The target is a glutathione-dependent peroxiredoxin from Gammaproteobacteria; the sequence shown may be one domain of it.

Target sequence: MTININDQFPSVTVTVIANGEIGTKESVDLLKDKKFLLVGVPGAFTPTCHGSHLPGYVENLSKFNKKDLNVIFISVNDPFVIQAWADASNANDIIMIADGNCNLTNELGLKMDGSAFGLGDRCKRFAMLIEDGKVTSIDIEEPGALEVSSAQYQLAKI

Starting binder sequence: SISEEEREKMFAILERLVKRLRRNGISLTPAELKREMMEVLAKHGYTAADSEEAAIQFYLMKQV

Here is the predicted structure of the unmutated complex.
Amino acid sequence: MTININDQFPSVTVTVIANGEIGTKESVDLLKDKKFLLVGVPGAFTPTCHGSHLPGYVENLSKFNKKDLNVIFISVNDPFVIQAWADASNANDIIMIADGNCNLTNELGLKMDGSAFGLGDRCKRFAMLIEDGKVTSIDIEEPGALEVSSAQYQLAKI
Amino acid sequence: SISEEEREKMFAILERLVKRLRRNGISLTPAELKREMMEVLAKHGYTAADSEEAAIQFYLMKQV
């Protein structure tokens, strides 16, 4: 069951890549007191994620920060893949969640079964607004699309 | 293994399929989409092996 607007964000331990460091945090502590835009992608380095989706947020990060909206990316990858992806994308200023066991993705109800294509369990493409731990907006892409979760779309919305 | 030219032809067919599904508001799981991709390629005379290779390549290069 997909998470709904006005739900509290799930309480889970997450692996976080920030400023070149791998660590852990409780989601409650990561997401409290501030506004976050959680951006979900099918995988680090996949062509759309790497070529368009993340670069759009890197190019526009200062605009999100000026609106007090903290960008976080999530994908079903291990932390070493995510760290490499952040480095390759010049995205070390963006907080990333390495959801390699798919636990948070599954709690959110946003799992994509990529087994037919050799991807295994992955995250759907989405953008979710979280204000002091509460989900206040969720935009989920149609398969193969990059529109409602893009940096441009989300900036125009806020 | 399929040639670059044949892959481009198959990708064009698959692009039309995806556009048609989106236009009609049809959202398929990845497994359902793979089946539809192989079916439309079979209708164009491609073998099952070539159709699966092209469907996998298309999804990985264009859908994620």

Every structure and every change in binding described here was computed, not measured.

### Step 1: A42S

A42S and predicted binding to the target. Direction: none. The starting design therefore remains the running best. Binder residue 42 lies on helix 2, where neither the original alanine nor the serine makes a steady contact with the target. The edit adds a small polar group away from the interface, which probably explains why so little changes.

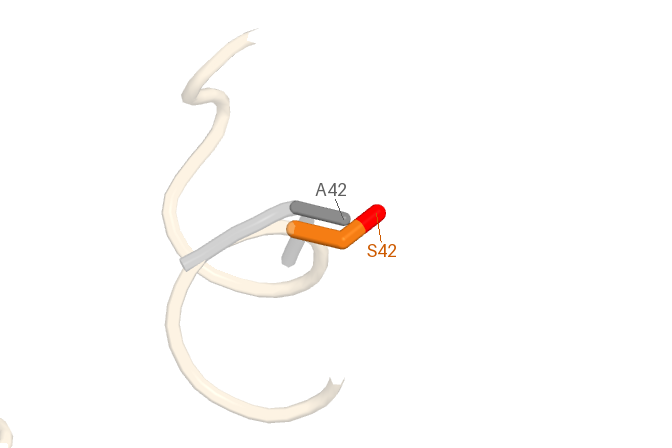
Close-up of A42S, with the old side chain in gray and the new one in orange; no target residue is close enough to be drawn. These views use one predicted model apiece and draw its polar contacts as dashes; the text counts only contacts that most of the models share.

### Step 2: P30W

If P30W is engineered into this binder, the target is predicted to find it a much looser partner. The edit is dropped. P30, on helix 2 of the binder, rests against M112, D113 and F117 of the target. With tryptophan there, the model no longer settles on a placement it trusts, so there are no new contacts to read. A likely reason is size: tryptophan is far bulkier than proline, and this spot is already in close contact with the target.

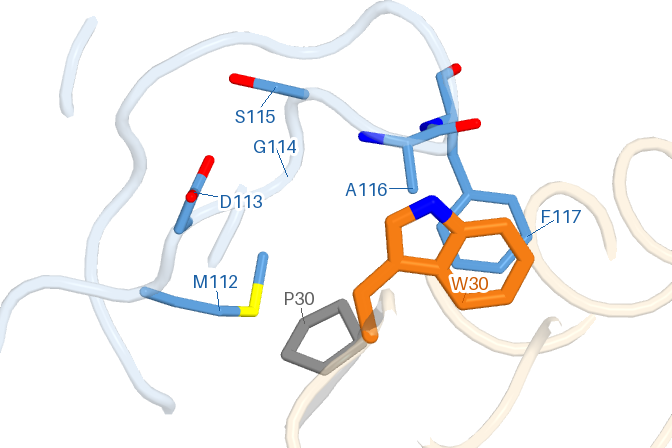
Close-up of P30W, laid onto the earlier design's pose, beside target residues M112, D113 and F117.

### Step 3: A31W

Given A31W, the model expects binding that is essentially unaltered, and the running best stays as it was. Binder residue A31, next along helix 2, only grazes the target's A116. The tryptophan does much more on paper: it lies against S115 and A116 and hydrogen-bonds to S115. Elsewhere, binder R22 gains a salt bridge with target E147, and binder V64 reaches L119. The contacts don't explain why these additions bring no predicted gain.

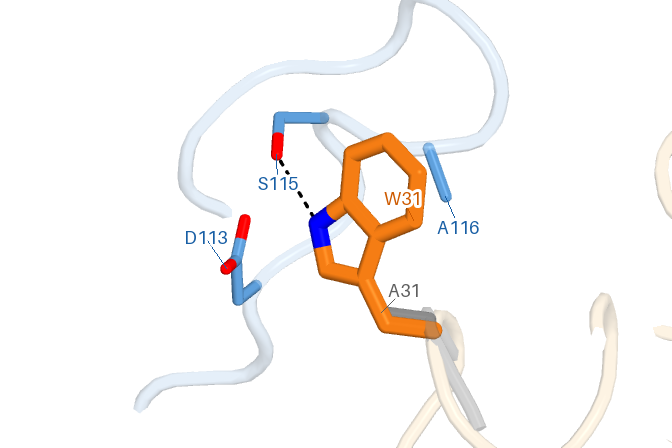
Close-up of A31W beside target residues D113, S115 and A116.

### Step 4: L60V

L60V and predicted binding to the target. Direction: downward, and steeply. The running best keeps its leucine. L60 sits on helix 3 of the binder and packs against the target's L119, one nonpolar side chain against another. Once it is valine, the model can't place the complex with confidence. Valine is also nonpolar but smaller, so the loss of reach toward L119 is a plausible cause.

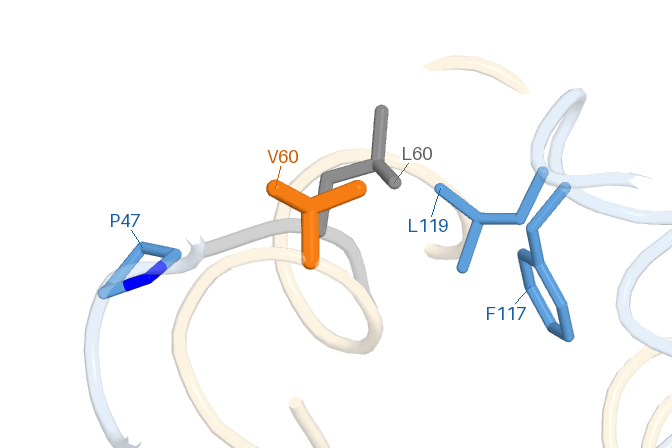
Close-up of L60V beside target residues P47, F117 and L119.

### Step 5: V64T

If V64T is engineered into this binder, the target is predicted to find it a looser partner, so the valine stays. V64 is the binder's last residue, in a loop after helix 3. Its side chain packs on the target's P42 and T46, while its backbone hydrogen-bonds to T46 and R125. Threonine keeps all of this and adds backbone-to-backbone hydrogen bonds with T48 and C49, yet the prediction worsens. Threonine is close to valine in size but more polar, which may suit this packing less well.

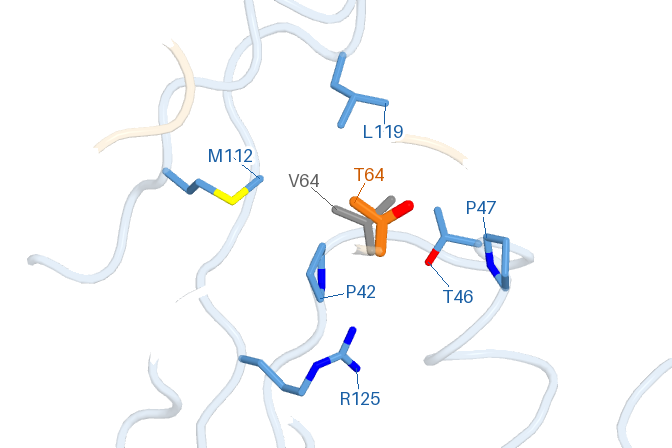
Close-up of V64T beside target residues P42, T46, L119 and R125.

### Step 6: V64Q

Given V64Q, the model expects binding that is diminished, and the running best is again unchanged. The backbone of binder residue 64 still hydrogen-bonds to the target's T46 and R125, and gains bonds to the backbone of T48 and C49. The side chain now lies on T46 and L119 and gives up P42. Glutamine is longer than valine and polar. As with threonine, extra backbone bonds don't offset the change, which again points to polarity as the likely problem.

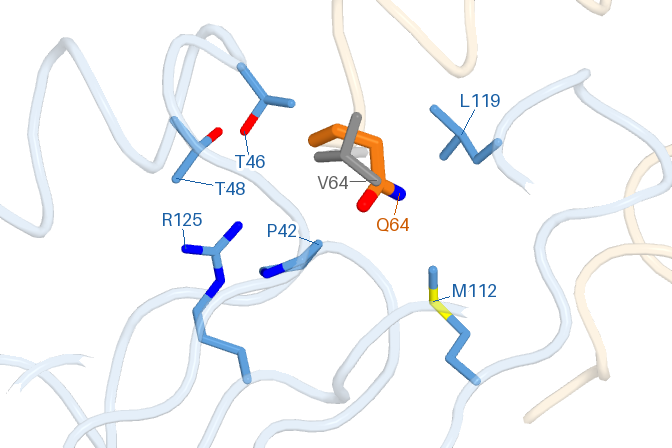
Close-up of V64Q beside target residues P42, T46, L119 and R125.

### Step 7: M61K

M61K and predicted binding to the target. Direction: none. The running best keeps its methionine. M61, on helix 3 of the binder, has only a passing contact with the target's P47, and lysine has the same. A positive charge replaces a nonpolar side chain here at no clear cost, probably because the position is so lightly engaged.

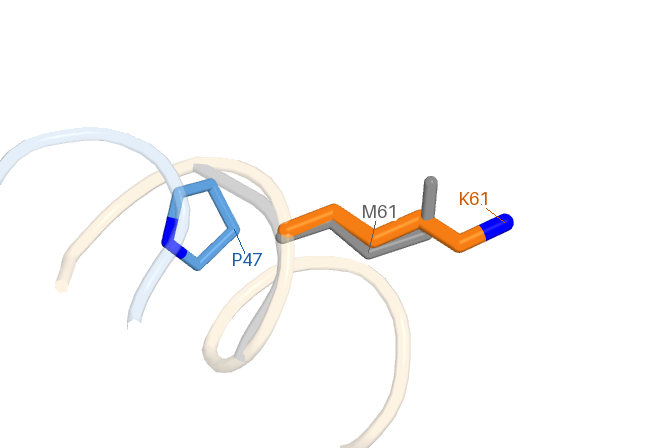
Close-up of M61K beside target residue P47.

### Step 8: P30L

If P30L is engineered into this binder, the target is predicted to find it a looser partner, and the running best still carries P30. Leucine at this helix 2 position keeps the contacts with target residues M112 and F117 but loses D113. Nearby, binder M37 comes away from F117. Two gains appear elsewhere: a salt bridge from binder R22 to target E147, and a backbone bond between binder V64 and target C49. They don't rescue the prediction. Leucine is larger than proline and just as unable to hydrogen-bond through its side chain, so it may crowd this spot without offering D113 anything.

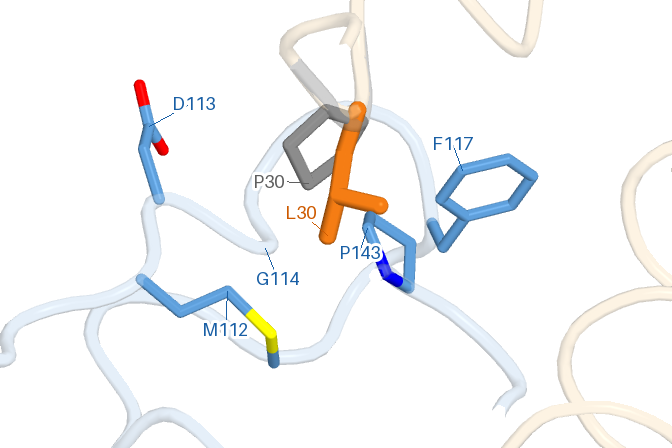
Close-up of P30L beside target residues M112, D113 and F117.

### Step 9: M61V

Given M61V, the model expects binding that is diminished, so M61 is retained. The valine brushes the target's P47 just as methionine did, and binder R22 even gains a salt bridge with target E147. Nothing in these contacts accounts for the drop, and since lysine was tolerated at the same position, loss of nonpolar character can't be the general explanation.

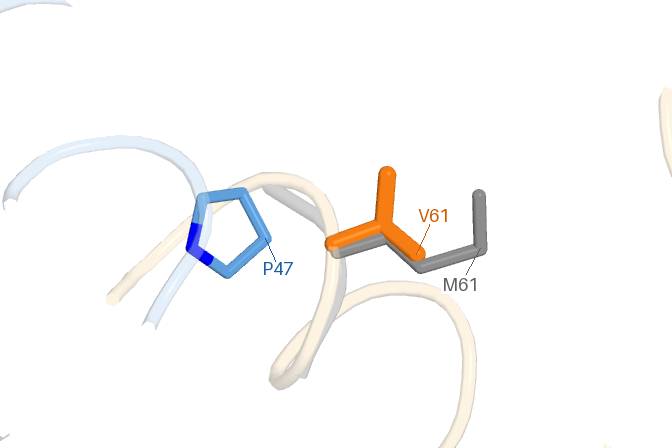
Close-up of M61V beside target residue P47.

### Step 10: Y59A

Y59A and predicted binding to the target. Direction: downward. The running best keeps its tyrosine. Y59, on helix 3 of the binder, lies against the target's F117. Alanine still touches F117, and binder V64 picks up a contact with L119, but the aromatic ring is gone. The smaller side chain has much less surface to set against F117, which probably accounts for the loss.

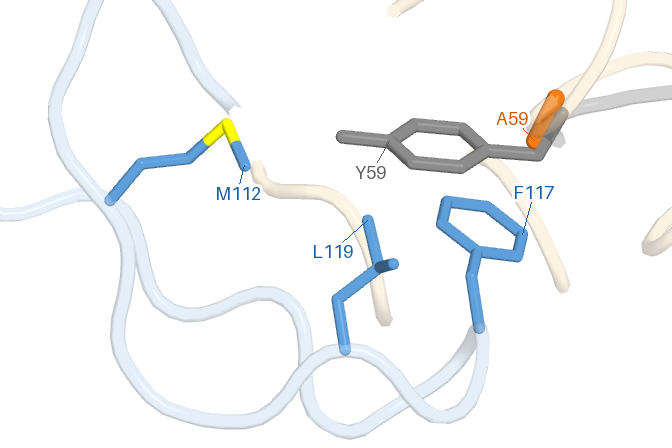
Close-up of Y59A beside target residues M112, F117 and L119.

### Step 11: E15K

If E15K is engineered into this binder, the target is predicted to find it an unchanged partner, and the running best stands. E15 is on helix 1, with no steady target contact before or after the edit. Even a full reversal of charge seems to matter little here, probably because the target is not close by.

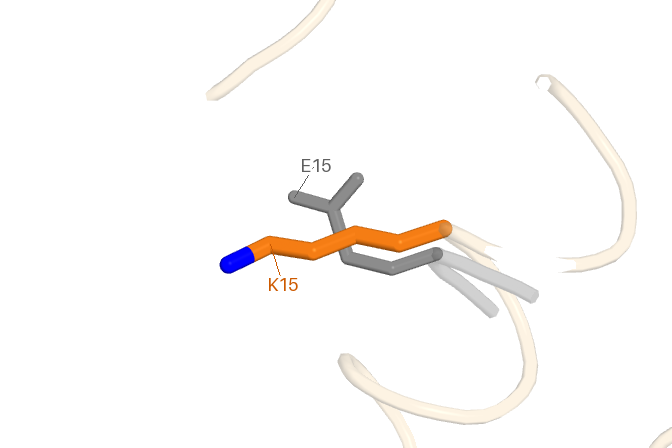
Close-up of E15K, with no target residue close enough to be drawn.

### Step 12: P30S

Given P30S, the model expects binding that is improved, and the serine is carried forward into a new running best. Where P30 only packed on target residues M112, D113 and F117, S30 packs on D113, G114, A116 and F117. Its backbone hydrogen-bonds to D113, and its side chain bonds to D113 and to the backbone of S115 and A116. Binder L33 gains F117 and V64 gains L119, while K34 loses its bond to the backbone of A116 and I56 leaves F117. Serine is small and has a hydroxyl group, so it can probably fit here and hydrogen-bond where proline's side chain could not.

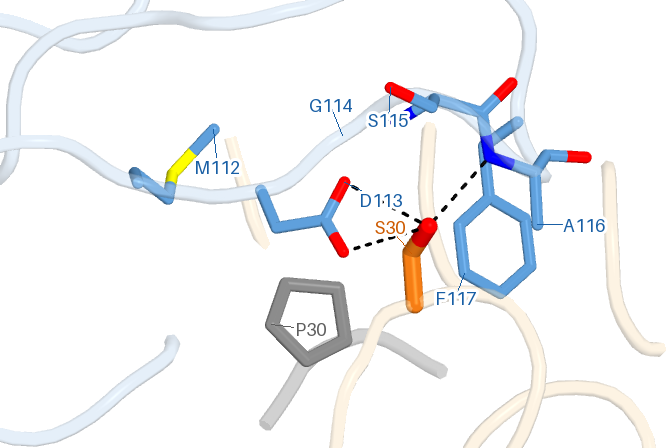
Close-up of P30S beside target residues D113, G114, S115, A116 and F117.

### Step 13: A55W

A55W and predicted binding to the target. Direction: downward, by a wide margin. The running best, now with S30, keeps A55. This helix 3 residue of the binder just reaches the target's F117. With tryptophan in its place, the model offers no arrangement of the complex that it trusts. The likeliest reason is bulk, as the much larger side chain may not fit between helix and target.

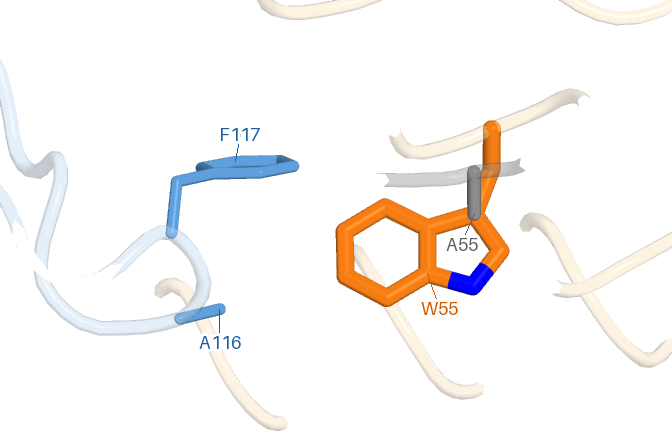
Close-up of A55W beside target residues A116 and F117.

### Step 14: R22N

If R22N is engineered into this binder, the target is predicted to find it a tighter partner, and the asparagine joins S30 in the running best. In the design it replaces, R22 on helix 1 packs on the target's E142. N22 keeps that contact and adds a hydrogen bond from its side chain to the backbone of P143. Asparagine is shorter than arginine and uncharged but still polar, so a compact hydrogen-bonding group may suit this site better.

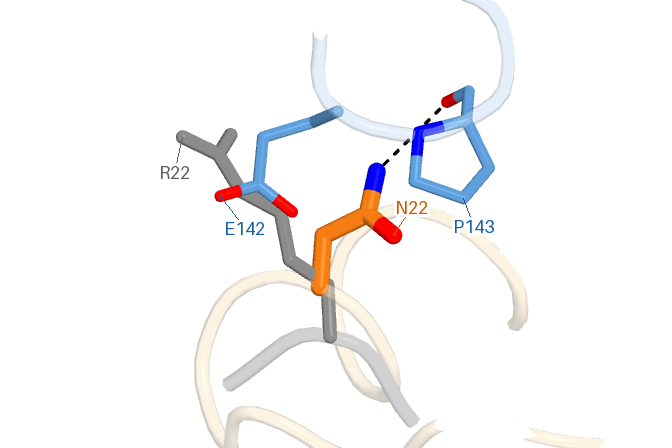
Close-up of R22N beside target residues E142 and P143.

### Step 15: E6A

Given E6A, the model expects binding that is unaltered, and the running best keeps E6. This residue is near the start of the binder's helix 1 and makes no steady contact with the target, as either glutamate or alanine. Removing the charge probably matters little at such a distance.

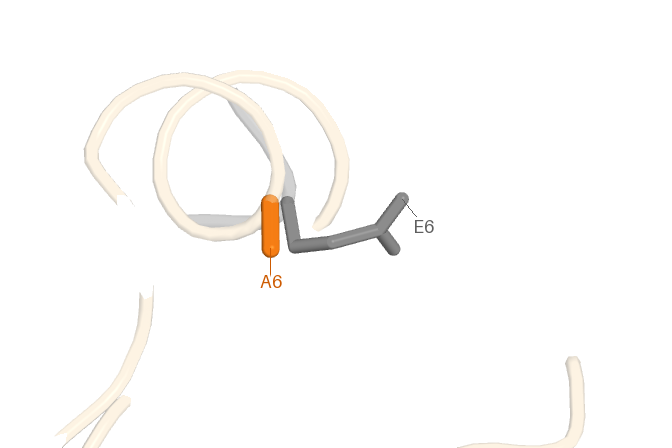
Close-up of E6A, with no target residue close enough to be drawn.

### Step 16: V64I

V64I and predicted binding to the target. Direction: none. The valine stays in the running best. Isoleucine repeats its contacts: packing on target residues P42, T46 and L119, and backbone bonds to T46, R125 and T48. Binder L33 does lose F117. Isoleucine is slightly larger than valine but equally nonpolar, which may be why it is tolerated where threonine and glutamine were not.

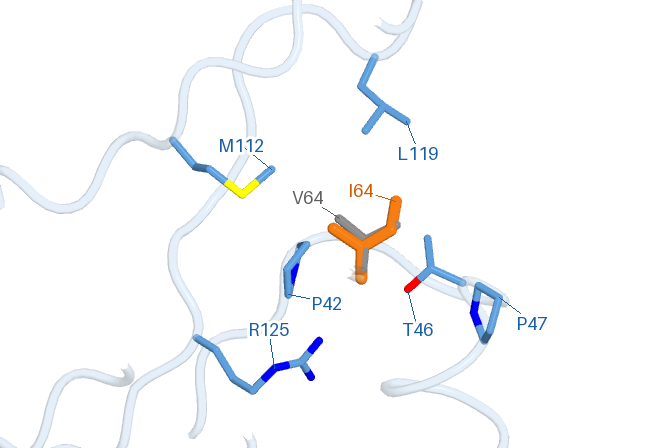
Close-up of V64I beside target residues P42, T46, L119 and R125.

### Step 17: S30D

If S30D is engineered into this binder, the target is predicted to find it a much looser partner, so S30 remains. D30 still packs on target residues D113 and F117, but every hydrogen bond made by S30 disappears, and binder residues L33 and M37 both lose F117. Aspartate is negatively charged, as is the target's D113, so repulsion between them is a reasonable suspect.

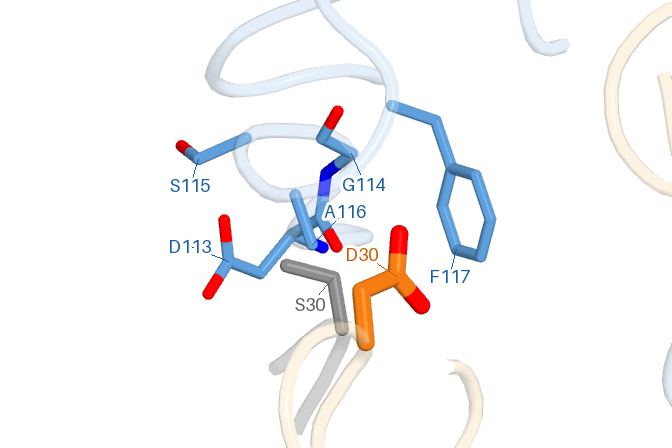
Close-up of S30D beside target residues D113, G114, S115, A116 and F117.

### Step 18: A31V

Given A31V, the model expects binding that is unaltered, and the running best keeps its alanine. Valine on helix 2 grazes the target's A116 exactly as alanine did. The added bulk is modest and forms no new contact, in keeping with the flat result.

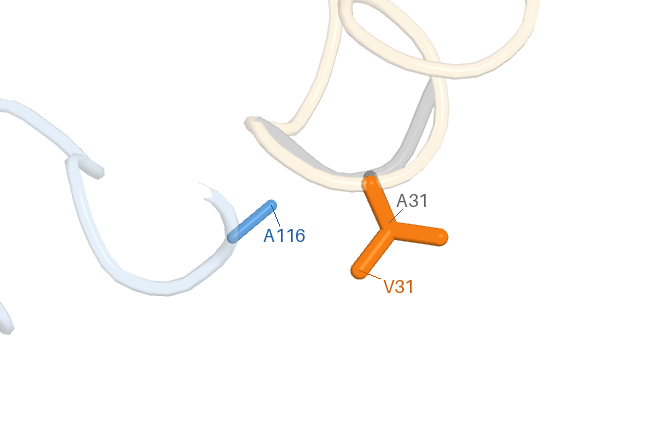
Close-up of A31V beside target residue A116.

### Step 19: Q63M

Q63M and predicted binding to the target. Direction: upward. The methionine is carried forward. Q63, near the end of the binder's helix 3, had only light contact with the target's R125, P143 and G144. M63 packs firmly on P143 and G144, although binder L33 loses F117. Methionine is nonpolar and flexible, which probably suits P143 and G144 better than polar glutamine.

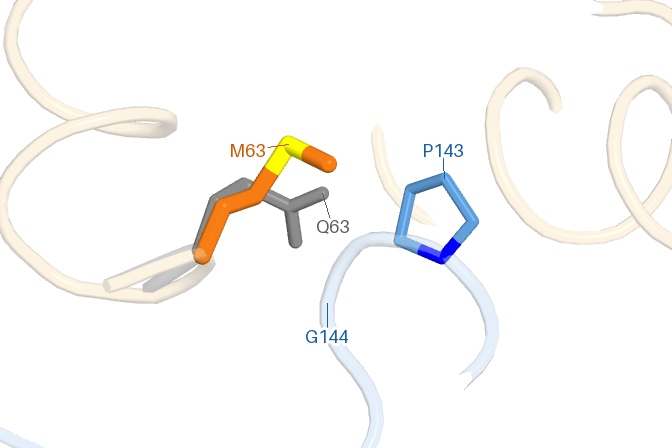
Close-up of Q63M beside target residues P143 and G144.

### The final design

The overall best is the starting design with P30S, R22N and Q63M, and it is predicted to bind far better than the start.

Final binder sequence: SISEEEREKMFAILERLVKRLNRNGISLTSAELKREMMEVLAKHGYTAADSEEAAIQFYLMKMV

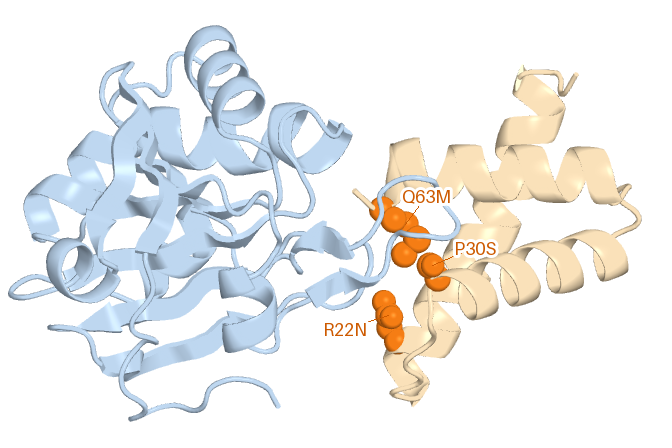
The whole final complex, with the target in pale blue, the binder in pale orange and the side chains that differ from the start as orange spheres.

### What this target wants from a binder

The predictions favor a small, uncharged, hydrogen-bonding side chain at binder position 30, facing D113 through F117 of the target. Serine outdoes proline there, while leucine, tryptophan and aspartate all fall short, so bulk and negative charge are best avoided.

Around the target's F117 and L119, the binder needs nonpolar surface of the right size. Y59 and L60 both lose out when shortened, and A55 does not accept tryptophan. K34 and M37 also pack in this region, but neither was varied. At position 64, valine and isoleucine serve equally well and more polar side chains do worse, even with the backbone bonds intact.

Near E142, P143 and G144, asparagine at position 22 and methionine at position 63 are favored. Each was tested alone, but only with S30 already present, so their value in other backgrounds is unknown.

Positions 6, 15 and 42 appear free to change, at least for the single edit tried at each. Position 31 gains nothing from added bulk, and position 61 accepts lysine but not valine, for no clear reason. Added contacts alone are a poor guide: several edits gained them without any predicted benefit.